# A nanobody against a bacterial DUF5615 domain-containing protein

A glutamate projects from a helix of the target, a bacterial DUF5615 domain-containing protein, and the starting nanobody meets it with a run of CDR2 residues. Nearby lie a second glutamate and a hydrophobic patch of proline, methionine, leucine and phenylalanine.

Target sequence: MKFLIDAQLPRRFCDWLALAGHDALHTLDLPMGNRTTDAEIIEFADGQDRIVVTKDDDFVQSHLVHGQPRRLLLVATGNISNRELEILMNKNLLNITTALDTSHYVEVGREKLVCHG

Starting nanobody: EVQLVESGGGVVQPGGSLRLSCAASGFTFDISWMYWYRQAAGIERELIASITRKGITNYVDSVKGRFTISRDNSENTMYLQMNSLRAEDTGLYYCTAFIVRTSSSGIATIALYWGQGTLVTVSS

Computed backbone of the complex, before any changes:
Amino acid sequence: MKFLIDAQLPRRFCDWLALAGHDALHTLDLPMGNRTTDAEIIEFADGQDRIVVTKDDDFVQSHLVHGQPRRLLLVATGNISNRELEILMNKNLLNITTALDTSHYVEVGREKLVCHG
Amino acid sequence: EVQLVESGGGVVQPGGSLRLSCAASGFTFDISWMYWYRQAAGIERELIASITRKGITNYVDSVKGRFTISRDNSENTMYLQMNSLRAEDTGLYYCTAFIVRTSSSGIATIALYWGQGTLVTVSS
């Protein structure tokens, strides 16, 4: 699967996905880096058929209202360490990617995975 | 082969205007993201403006309101309209194309392709 990781998530998130054989880019790898706007993130992701991975509820509203980004993974864990996030993602990655095969909007929390639509 | 050729640089007085052009070839221009960078003597290159394939523009604060990036996909050309030029705008201006390449293994990499630059000198 192809992913675009929002700047609020760690760059090593891309490494975790790459180890599992996925294509992952980070927003900081774009030339504008942390100045990249939400509109630019959406256009880049949808133009390359990438799943936007974010902690930001503003992408959820845009997905529901405008259908953009077309594919979304919300990290709804609250404040956790990068180590806890790594453990969570490694433990659940197969379930997450399976859910993303059939759902355009998936939410991963500490205790559960939620598939939308 | 990717080629980017800048033109339109020159000498201009403070407050003046210039229009830079970037002629592109060797890639699918209308799906690309394009950028202008500049480099003053003794300073690292700085990104100043970007334009997405759909025409979403972004600018750094130092040029916002004075510079306008645009593109003409039918001519494979990007432009930079520079107004209200200042001495600090002096430098070599580069056109850049952002390319995502997927290897045979499915891993994507990012490449930036650079033109040779066009010189802008703002002096009284």
């Amino acid at each position: 699967m192809k992913f675009l990781i929002d700047a609020q998530l760690p760059r090593r998130f891309c490494d975790w996905l790459a180890l599992a054989g996925h294509d992952a880019l980070h927003t900081l790898d774009l030339p504008m880096g942390n100045r990249t706007t939400d509109a630019e993130i959406i256009e880049f992701a949808d133009g390359q058929d990438r799943i936007v991975v974010t902690k930001d509820d503003d992408f959820v509203q845009s997905h529901l209202v405008h259908g953009q980004p077309r594919r979304l993974l919300l990290v709804a864990t609250g404040n956790i360490s990068n180590r806890e996030l790594e453990i969570l993602m490694n433990k659940n990655l197969l379930n997450i990617t399976t859910a993303l095969d059939t759902s355009h909007y998936v939410e991963v929390g500490r205790e559960k995975l939620v598939c939308h639509g | 082969e990717v080629q980017l050729v800048e033109s339109g640089g020159g000498v201009v007085q403070p407050g003046g205007s210039l229009r830079l052009s970037c002629a592109a070839s060797g890639f699918t221009f209308d799906i690309s993201w394009m950028y202008w960078y500049r480099q003053a003597a003794g300073i690292e290159r700085e990104l100043i403006a970007s334009i997405t394939r759909k025409g979403i523009t972004n600018y750094v604060d130092s040029v916002k309101g004075r510079f306008t990036i645009s593109r003409d996909n039918s001519e494979n050309t990007m432009y930079l309209q520079m107004n209200s030029l200042r001495a600090e705008d002096t430098g070599l201006y580069y056109c850049t194309a952002f390319i995502v390449r997927t290897s045979s293994s499915g891993i994507a990499t990012i490449a930036l392709y650079w033109g040779q630059g066009t010189l802008v000198t703002v002096s009284s």

All structures and binding outcomes here come from computational prediction, not from measurement. Residues are numbered sequentially along each chain, without an antibody numbering scheme.

The projecting glutamate is target E43, which hydrogen-bonds to nanobody T52 and to the backbone of R53 and K54. Further along CDR2, N58 engages target E40. In CDR1, W33 lies across target E40 and F44, while Y35 joins framework L47 against target P31. CDR3 covers target F44 and the stretch from L25 to P31.

Each variant is made from the parent sequence, meaning the best design up to that point, and is compared with it. All substitutions are in the nanobody.

## T102Y

With T102Y in CDR3, the nanobody is expected to bind about as well as before. Threonine only grazes target D23, whereas the longer tyrosine reaches target R50 and forms a hydrogen bond. A bond at the rim competes with water, which may be why it brings no clear gain. T102 stays.

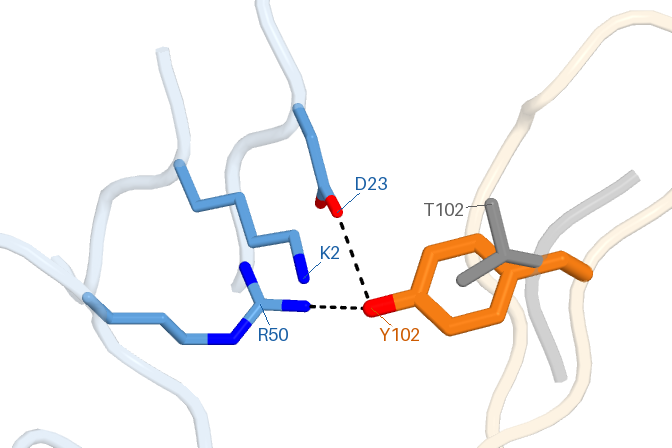
T102Y near target K2, D23 and R50, with the old side chain in gray, the new one in orange and target residues in blue. The close-ups each come from a single predicted structure, whose polar contacts are dashed; a bond that most other predictions lack is treated as absent in the text.

## F98L

F98L, also in CDR3, is expected to make a much stronger binder. Phenylalanine rests against target L30, P31 and F44, and leucine keeps only P31. Other nanobody residues gain contacts, however: I110 with target L30, L112 with P31, and I56 with E40. The smaller side chain plausibly lets the surrounding loops settle more closely onto the target. This variant becomes the parent sequence.

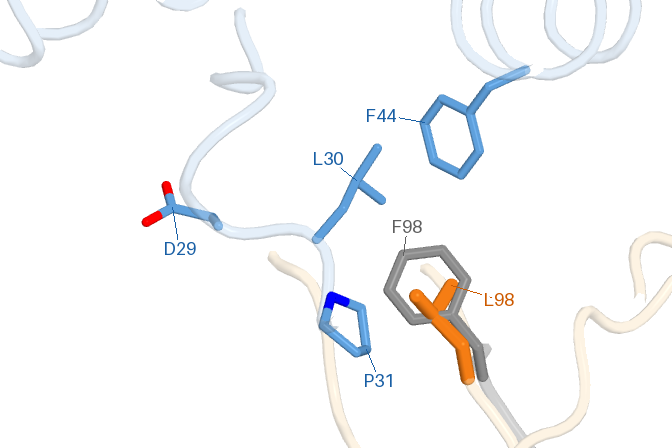
F98L with target D29, L30, P31 and F44.

## T109S

Predicted binding is essentially unchanged by T109S. Either side chain makes only glancing contact with target L25, so the methyl group that distinguishes them seems to have little to do at this CDR3 position. The parent sequence keeps threonine.

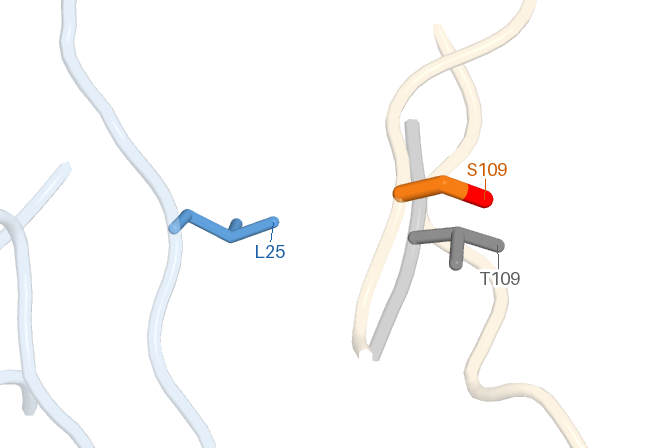
T109S beside target L25.

## V100I

The V100I variant is expected to be neither a stronger nor a weaker binder. Valine sits among target L25, F44 and Q48, while isoleucine leans on F44 alone. Both are branched and hydrophobic, and keeping contact with the aromatic ring may be enough here. The substitution is not carried forward.

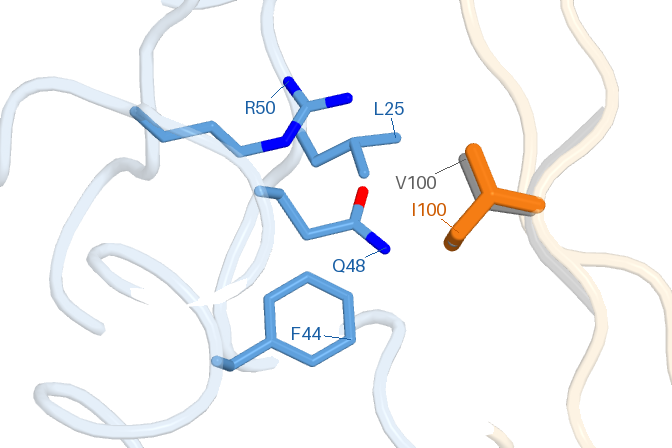
V100I with target L25, F44, Q48 and R50.

## N58L

N58L in CDR2 is expected to give a far weaker binder. Asparagine lies against target M32 and E40, and hydrogen-bonds to both E40 and the backbone of R35. With leucine, the nanobody cannot be placed reliably on the target, so there are no new contacts to read. Leucine is similar in size but its side chain cannot form hydrogen bonds, which suggests that the amide is what matters. N58 is retained.

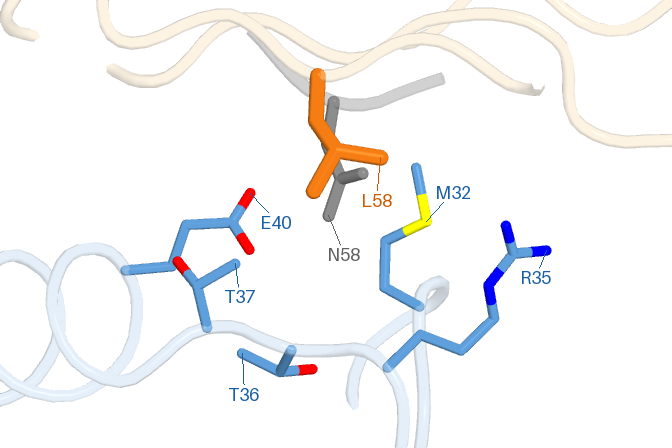
N58L with target M32, R35, T36, T37 and E40.

## W33R

A much weaker binder is also expected from W33R in CDR1. In the parent sequence, the tryptophan spans E40, E43 and F44 on the target helix. The arginine variant yields no trustworthy model of the complex. Although a positive charge might seem suited to the glutamates, this surface probably needs the broad, flat indole to cover their aliphatic stems and the phenylalanine ring. Tryptophan stays.

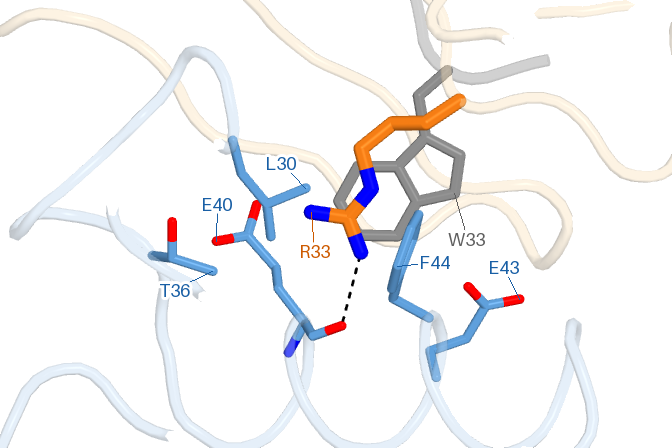
W33R with target L30, T36, E40, E43 and F44.

## R53Y

R53Y leaves the expected binding about where it is. The backbone hydrogen bond to target E43 survives, and the tyrosine also rests against that glutamate. Nearby, nanobody W33 trades its packing against E43 for a hydrogen bond, K54 loses its backbone bond to E43, and N58 loses its packing against target E40. These shifts appear to cancel, and the parent sequence is unchanged.

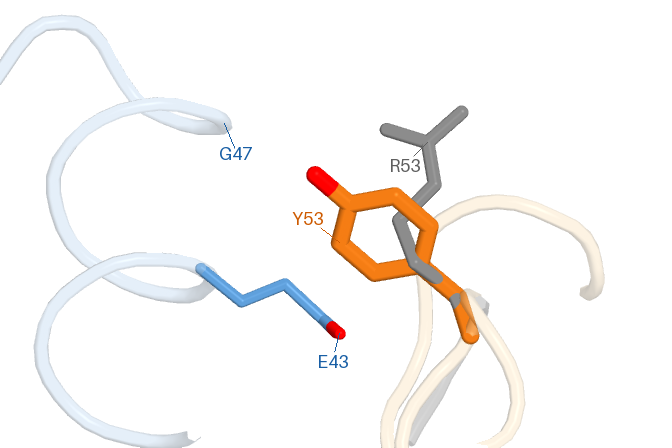
R53Y near target E43 and G47.

## I56V

The I56V variant is expected to be a weaker binder. Isoleucine in this CDR2 position fits against target A39, E40 and E43. Valine, one carbon shorter, loses A39 and only brushes the glutamates. The position seems to need enough reach to meet the helix, and isoleucine is kept.

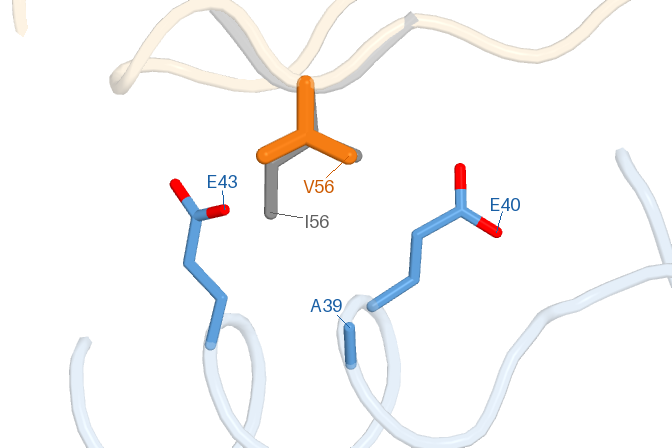
I56V with target A39, E40 and E43.

## N58D

With N58D, the nanobody is expected to be a much weaker binder. Aspartate still lies against target M32 and E40, but the hydrogen bonds to E40 and the R35 backbone are gone. Nanobody S50 also loses contact with target M32, and I56 with E40. The likely cause is that aspartate keeps the shape of asparagine while replacing its hydrogen-bond donor with a negative charge, close to that of E40. The variant is set aside.

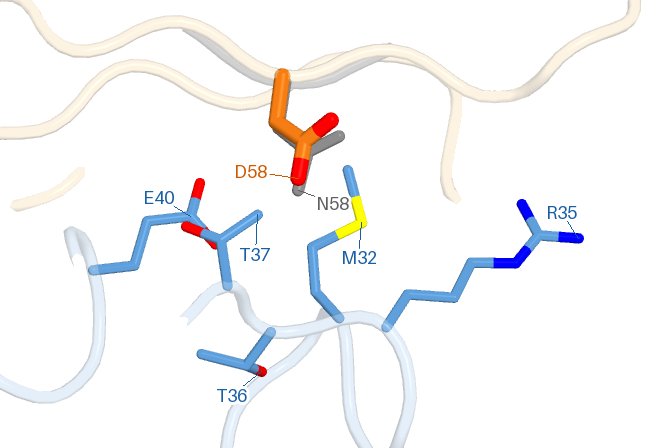
N58D with target M32, R35, T36, T37 and E40.

## A108I

A108I in CDR3 is predicted to weaken binding sharply. Alanine sits against target L25, and isoleucine touches D23 as well. That local gain comes with losses elsewhere: nanobody V100 parts from target Q48, I110 from L30, and I56 from E40. The extra bulk may prop the loop away from the target and disturb the wider fit. Alanine remains in the parent sequence.

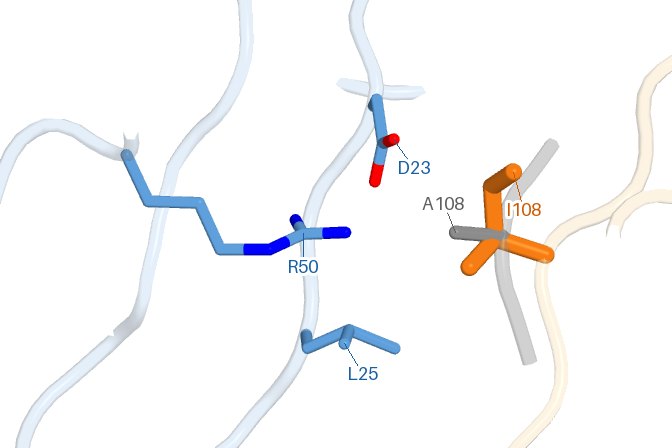
A108I with target D23, L25 and R50.

## T52V

T52V is expected to produce a far weaker binder. Valine has nearly the shape of threonine and still touches target E43, but it lacks the hydroxyl that hydrogen-bonds to the carboxylate. The backbone bonds from nanobody R53 and K54 to E43 disappear too, along with the packing of K54.

A new salt bridge from R53 to E43 and a hydrogen bond from nanobody S50 to target E40 do not make up the difference. The hydroxyl probably holds E43 where the CDR2 backbone can engage it. T52 is kept.

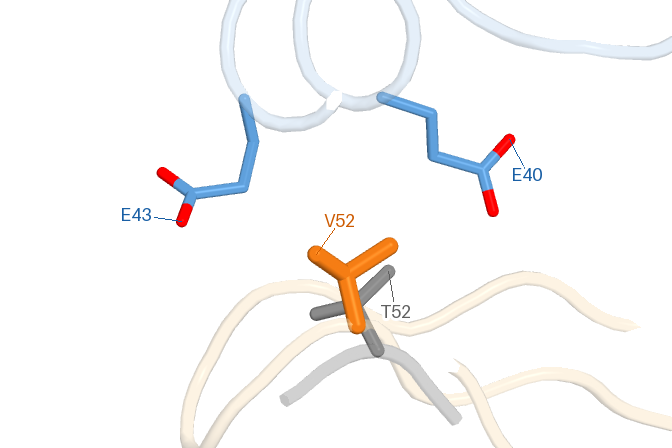
T52V with target E40 and E43.

## R53A

The R53A variant is expected to be a stronger binder. The hydrogen bond to target E43 comes from the backbone, so alanine preserves it. Nanobody T52 gains contact with target E40, while I56 loses contact with E43. These small shifts do not clearly explain the gain, though shedding a long side chain may help the loop seat itself. R53A joins F98L in the parent sequence.

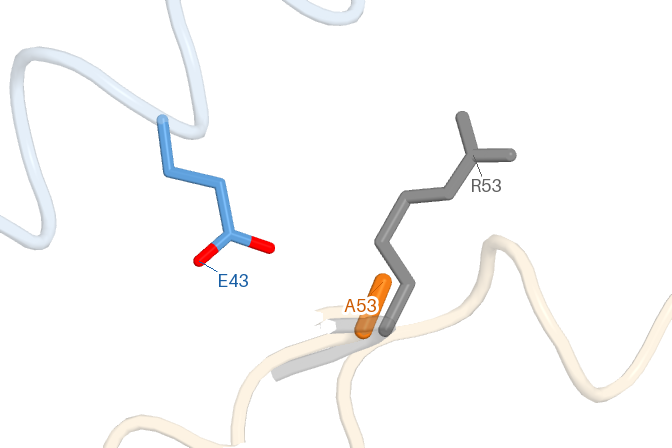
R53A beside target E43.

## N58D on the F98L/R53A background

In this parent sequence, N58D is expected to make a weaker binder. Aspartate keeps contact with target M32 and now forms a salt bridge with R35, which may be why the penalty is milder than before. It still lacks the hydrogen bonds of the amide and still puts a negative charge near target E40, with which nanobody T52 loses contact. Asparagine stays.

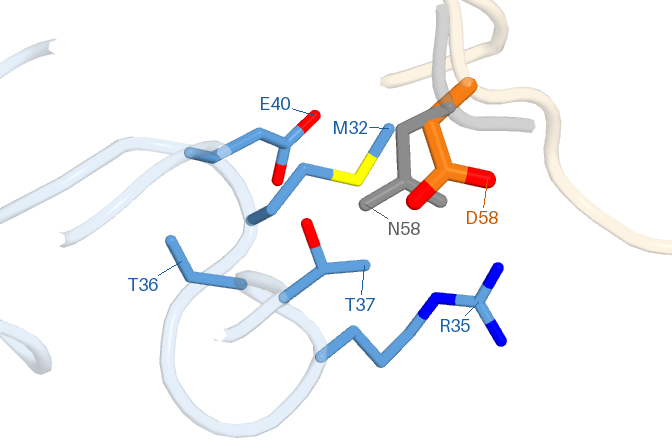
N58D with target M32, R35, T36, T37 and E40 around it.

## I56N

Weaker binding is predicted for I56N. Asparagine gains a hydrogen bond to target E43 but gives up the packing of isoleucine against A39 and E40, and nanobody T52 also loses contact with E40. Taken with I56V, this suggests that the position needs hydrophobic surface as well as length. The parent sequence keeps I56.

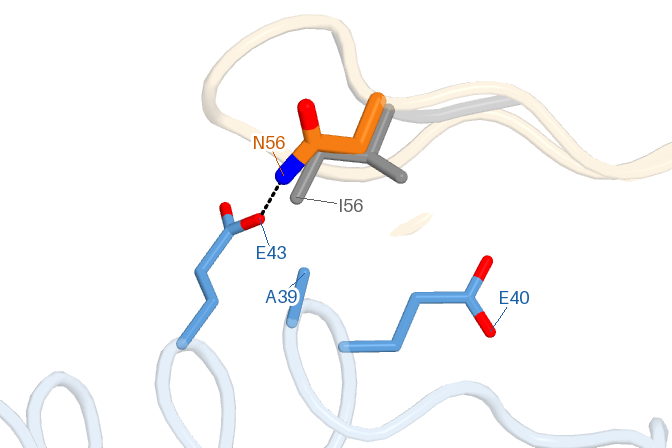
I56N with target A39, E40 and E43.

## A108S

A108S is expected to yield a stronger binder. Serine keeps the contact that alanine makes with target L25, adds side-chain hydrogen bonds to D23 and R50, and bonds to D23 through its backbone as well. Nanobody V100 loses contact with target L25, and L98 loses a contact with F44 that is present in the model of the parent sequence. The hydroxyl apparently suits this pair of charged residues while adding little bulk. A108S is carried forward.

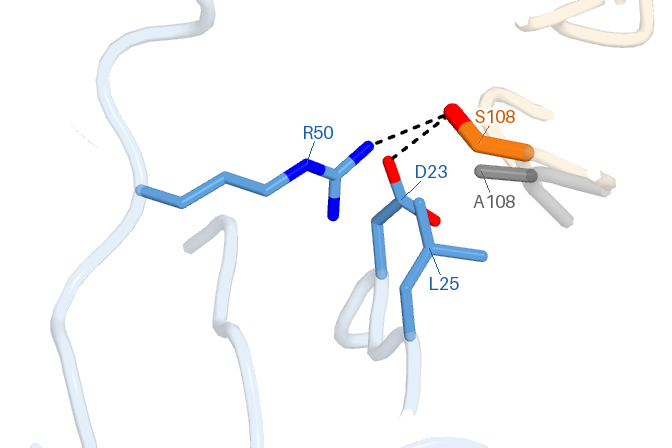
A108S with target D23, L25 and R50.

## S108F

With S108F, a much weaker binder is expected. Phenylalanine lies against target D23 but loses the hydrogen bonds to D23 and R50 and the contact with L25. Nanobody I110 parts from target L30, as it does with A108I. Both large hydrophobic residues fare poorly here, which points to limited room. Serine is retained.

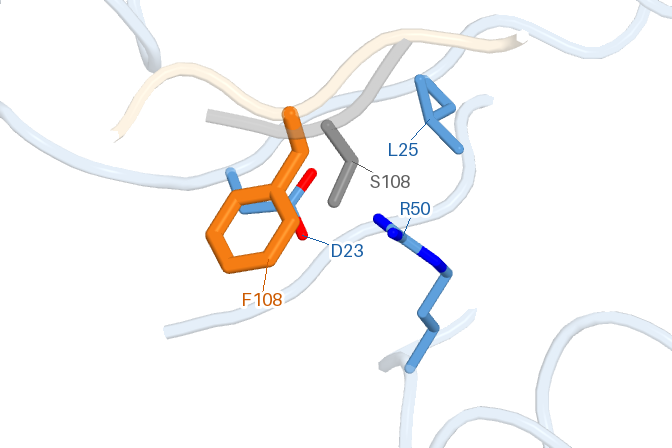
S108F with target D23, L25 and R50.

## G106R

G106R makes no appreciable difference to predicted binding. Glycine and arginine alike only skim target D23, and no salt bridge forms. The new side chain probably extends from CDR3 into solvent. Glycine stays.

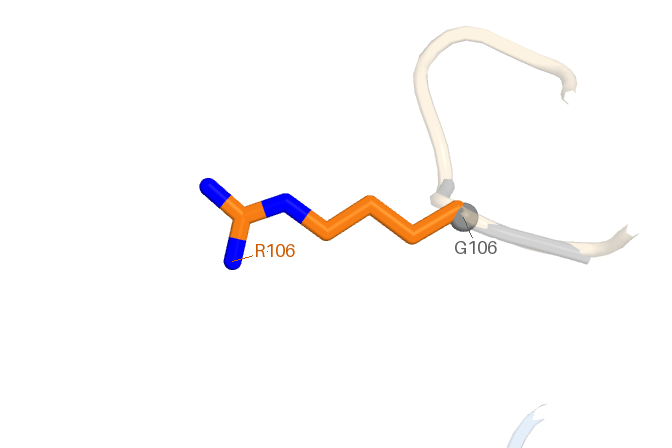
G106R, with no target residue close enough to be drawn.

## K54R

The K54R variant is expected to bind on a par with the parent sequence. Arginine, like lysine, rests against target E43 and hydrogen-bonds to it through the backbone. The two long, basic side chains appear interchangeable here, and the substitution is not adopted.

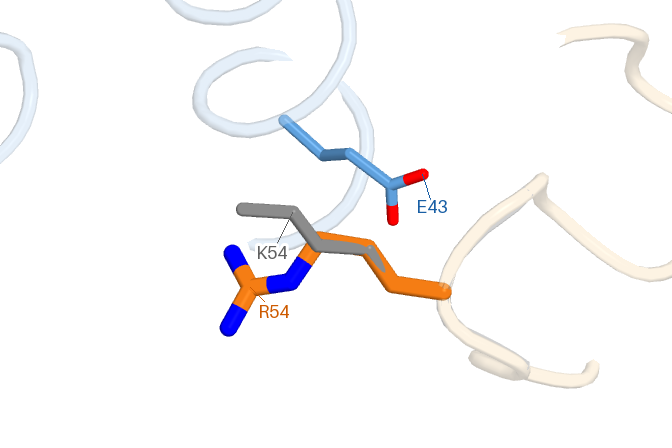
K54R beside target E43.

## The final design: R53A/F98L/A108S

The best design of the series carries R53A/F98L/A108S. It is expected to be a much stronger binder than the starting nanobody, and its interface is modelled with confidence.

Final sequence: EVQLVESGGGVVQPGGSLRLSCAASGFTFDISWMYWYRQAAGIERELIASITAKGITNYVDSVKGRFTISRDNSENTMYLQMNSLRAEDTGLYYCTALIVRTSSSGISTIALYWGQGTLVTVSS

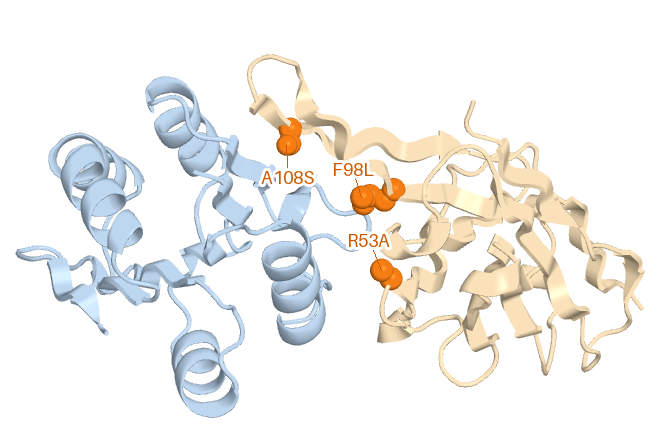
The whole final complex, with the target in pale blue, the nanobody in pale orange and the side chains of R53A/F98L/A108S as orange spheres.

## What this target wants from a binder

The predictions favor precise, uncharged hydrogen-bond donors facing the acidic helix. Nanobody T52 and the backbone at positions 53 and 54 hold target E43, while N58 links target E40 to the backbone of R35. Around them, the models prefer a broad aromatic ring at nanobody position 33 and the hydrophobic reach of isoleucine at 56. Position 53 does best with alanine among the residues tried, so a positive charge is not needed there.

In CDR3, the predictions favor modest size: leucine over phenylalanine at 98, against target P31, and serine at 108, bonding to target D23 and R50. Nanobody positions 54, 100, 102, 106 and 109 tolerate the substitutions tried without benefiting from them.

The changes to avoid, as modelled, are removing the hydroxyl at 52, putting a hydrophobic or acidic residue at 58, exchanging W33 for arginine, making 56 shorter or polar, and adding hydrophobic bulk at 108.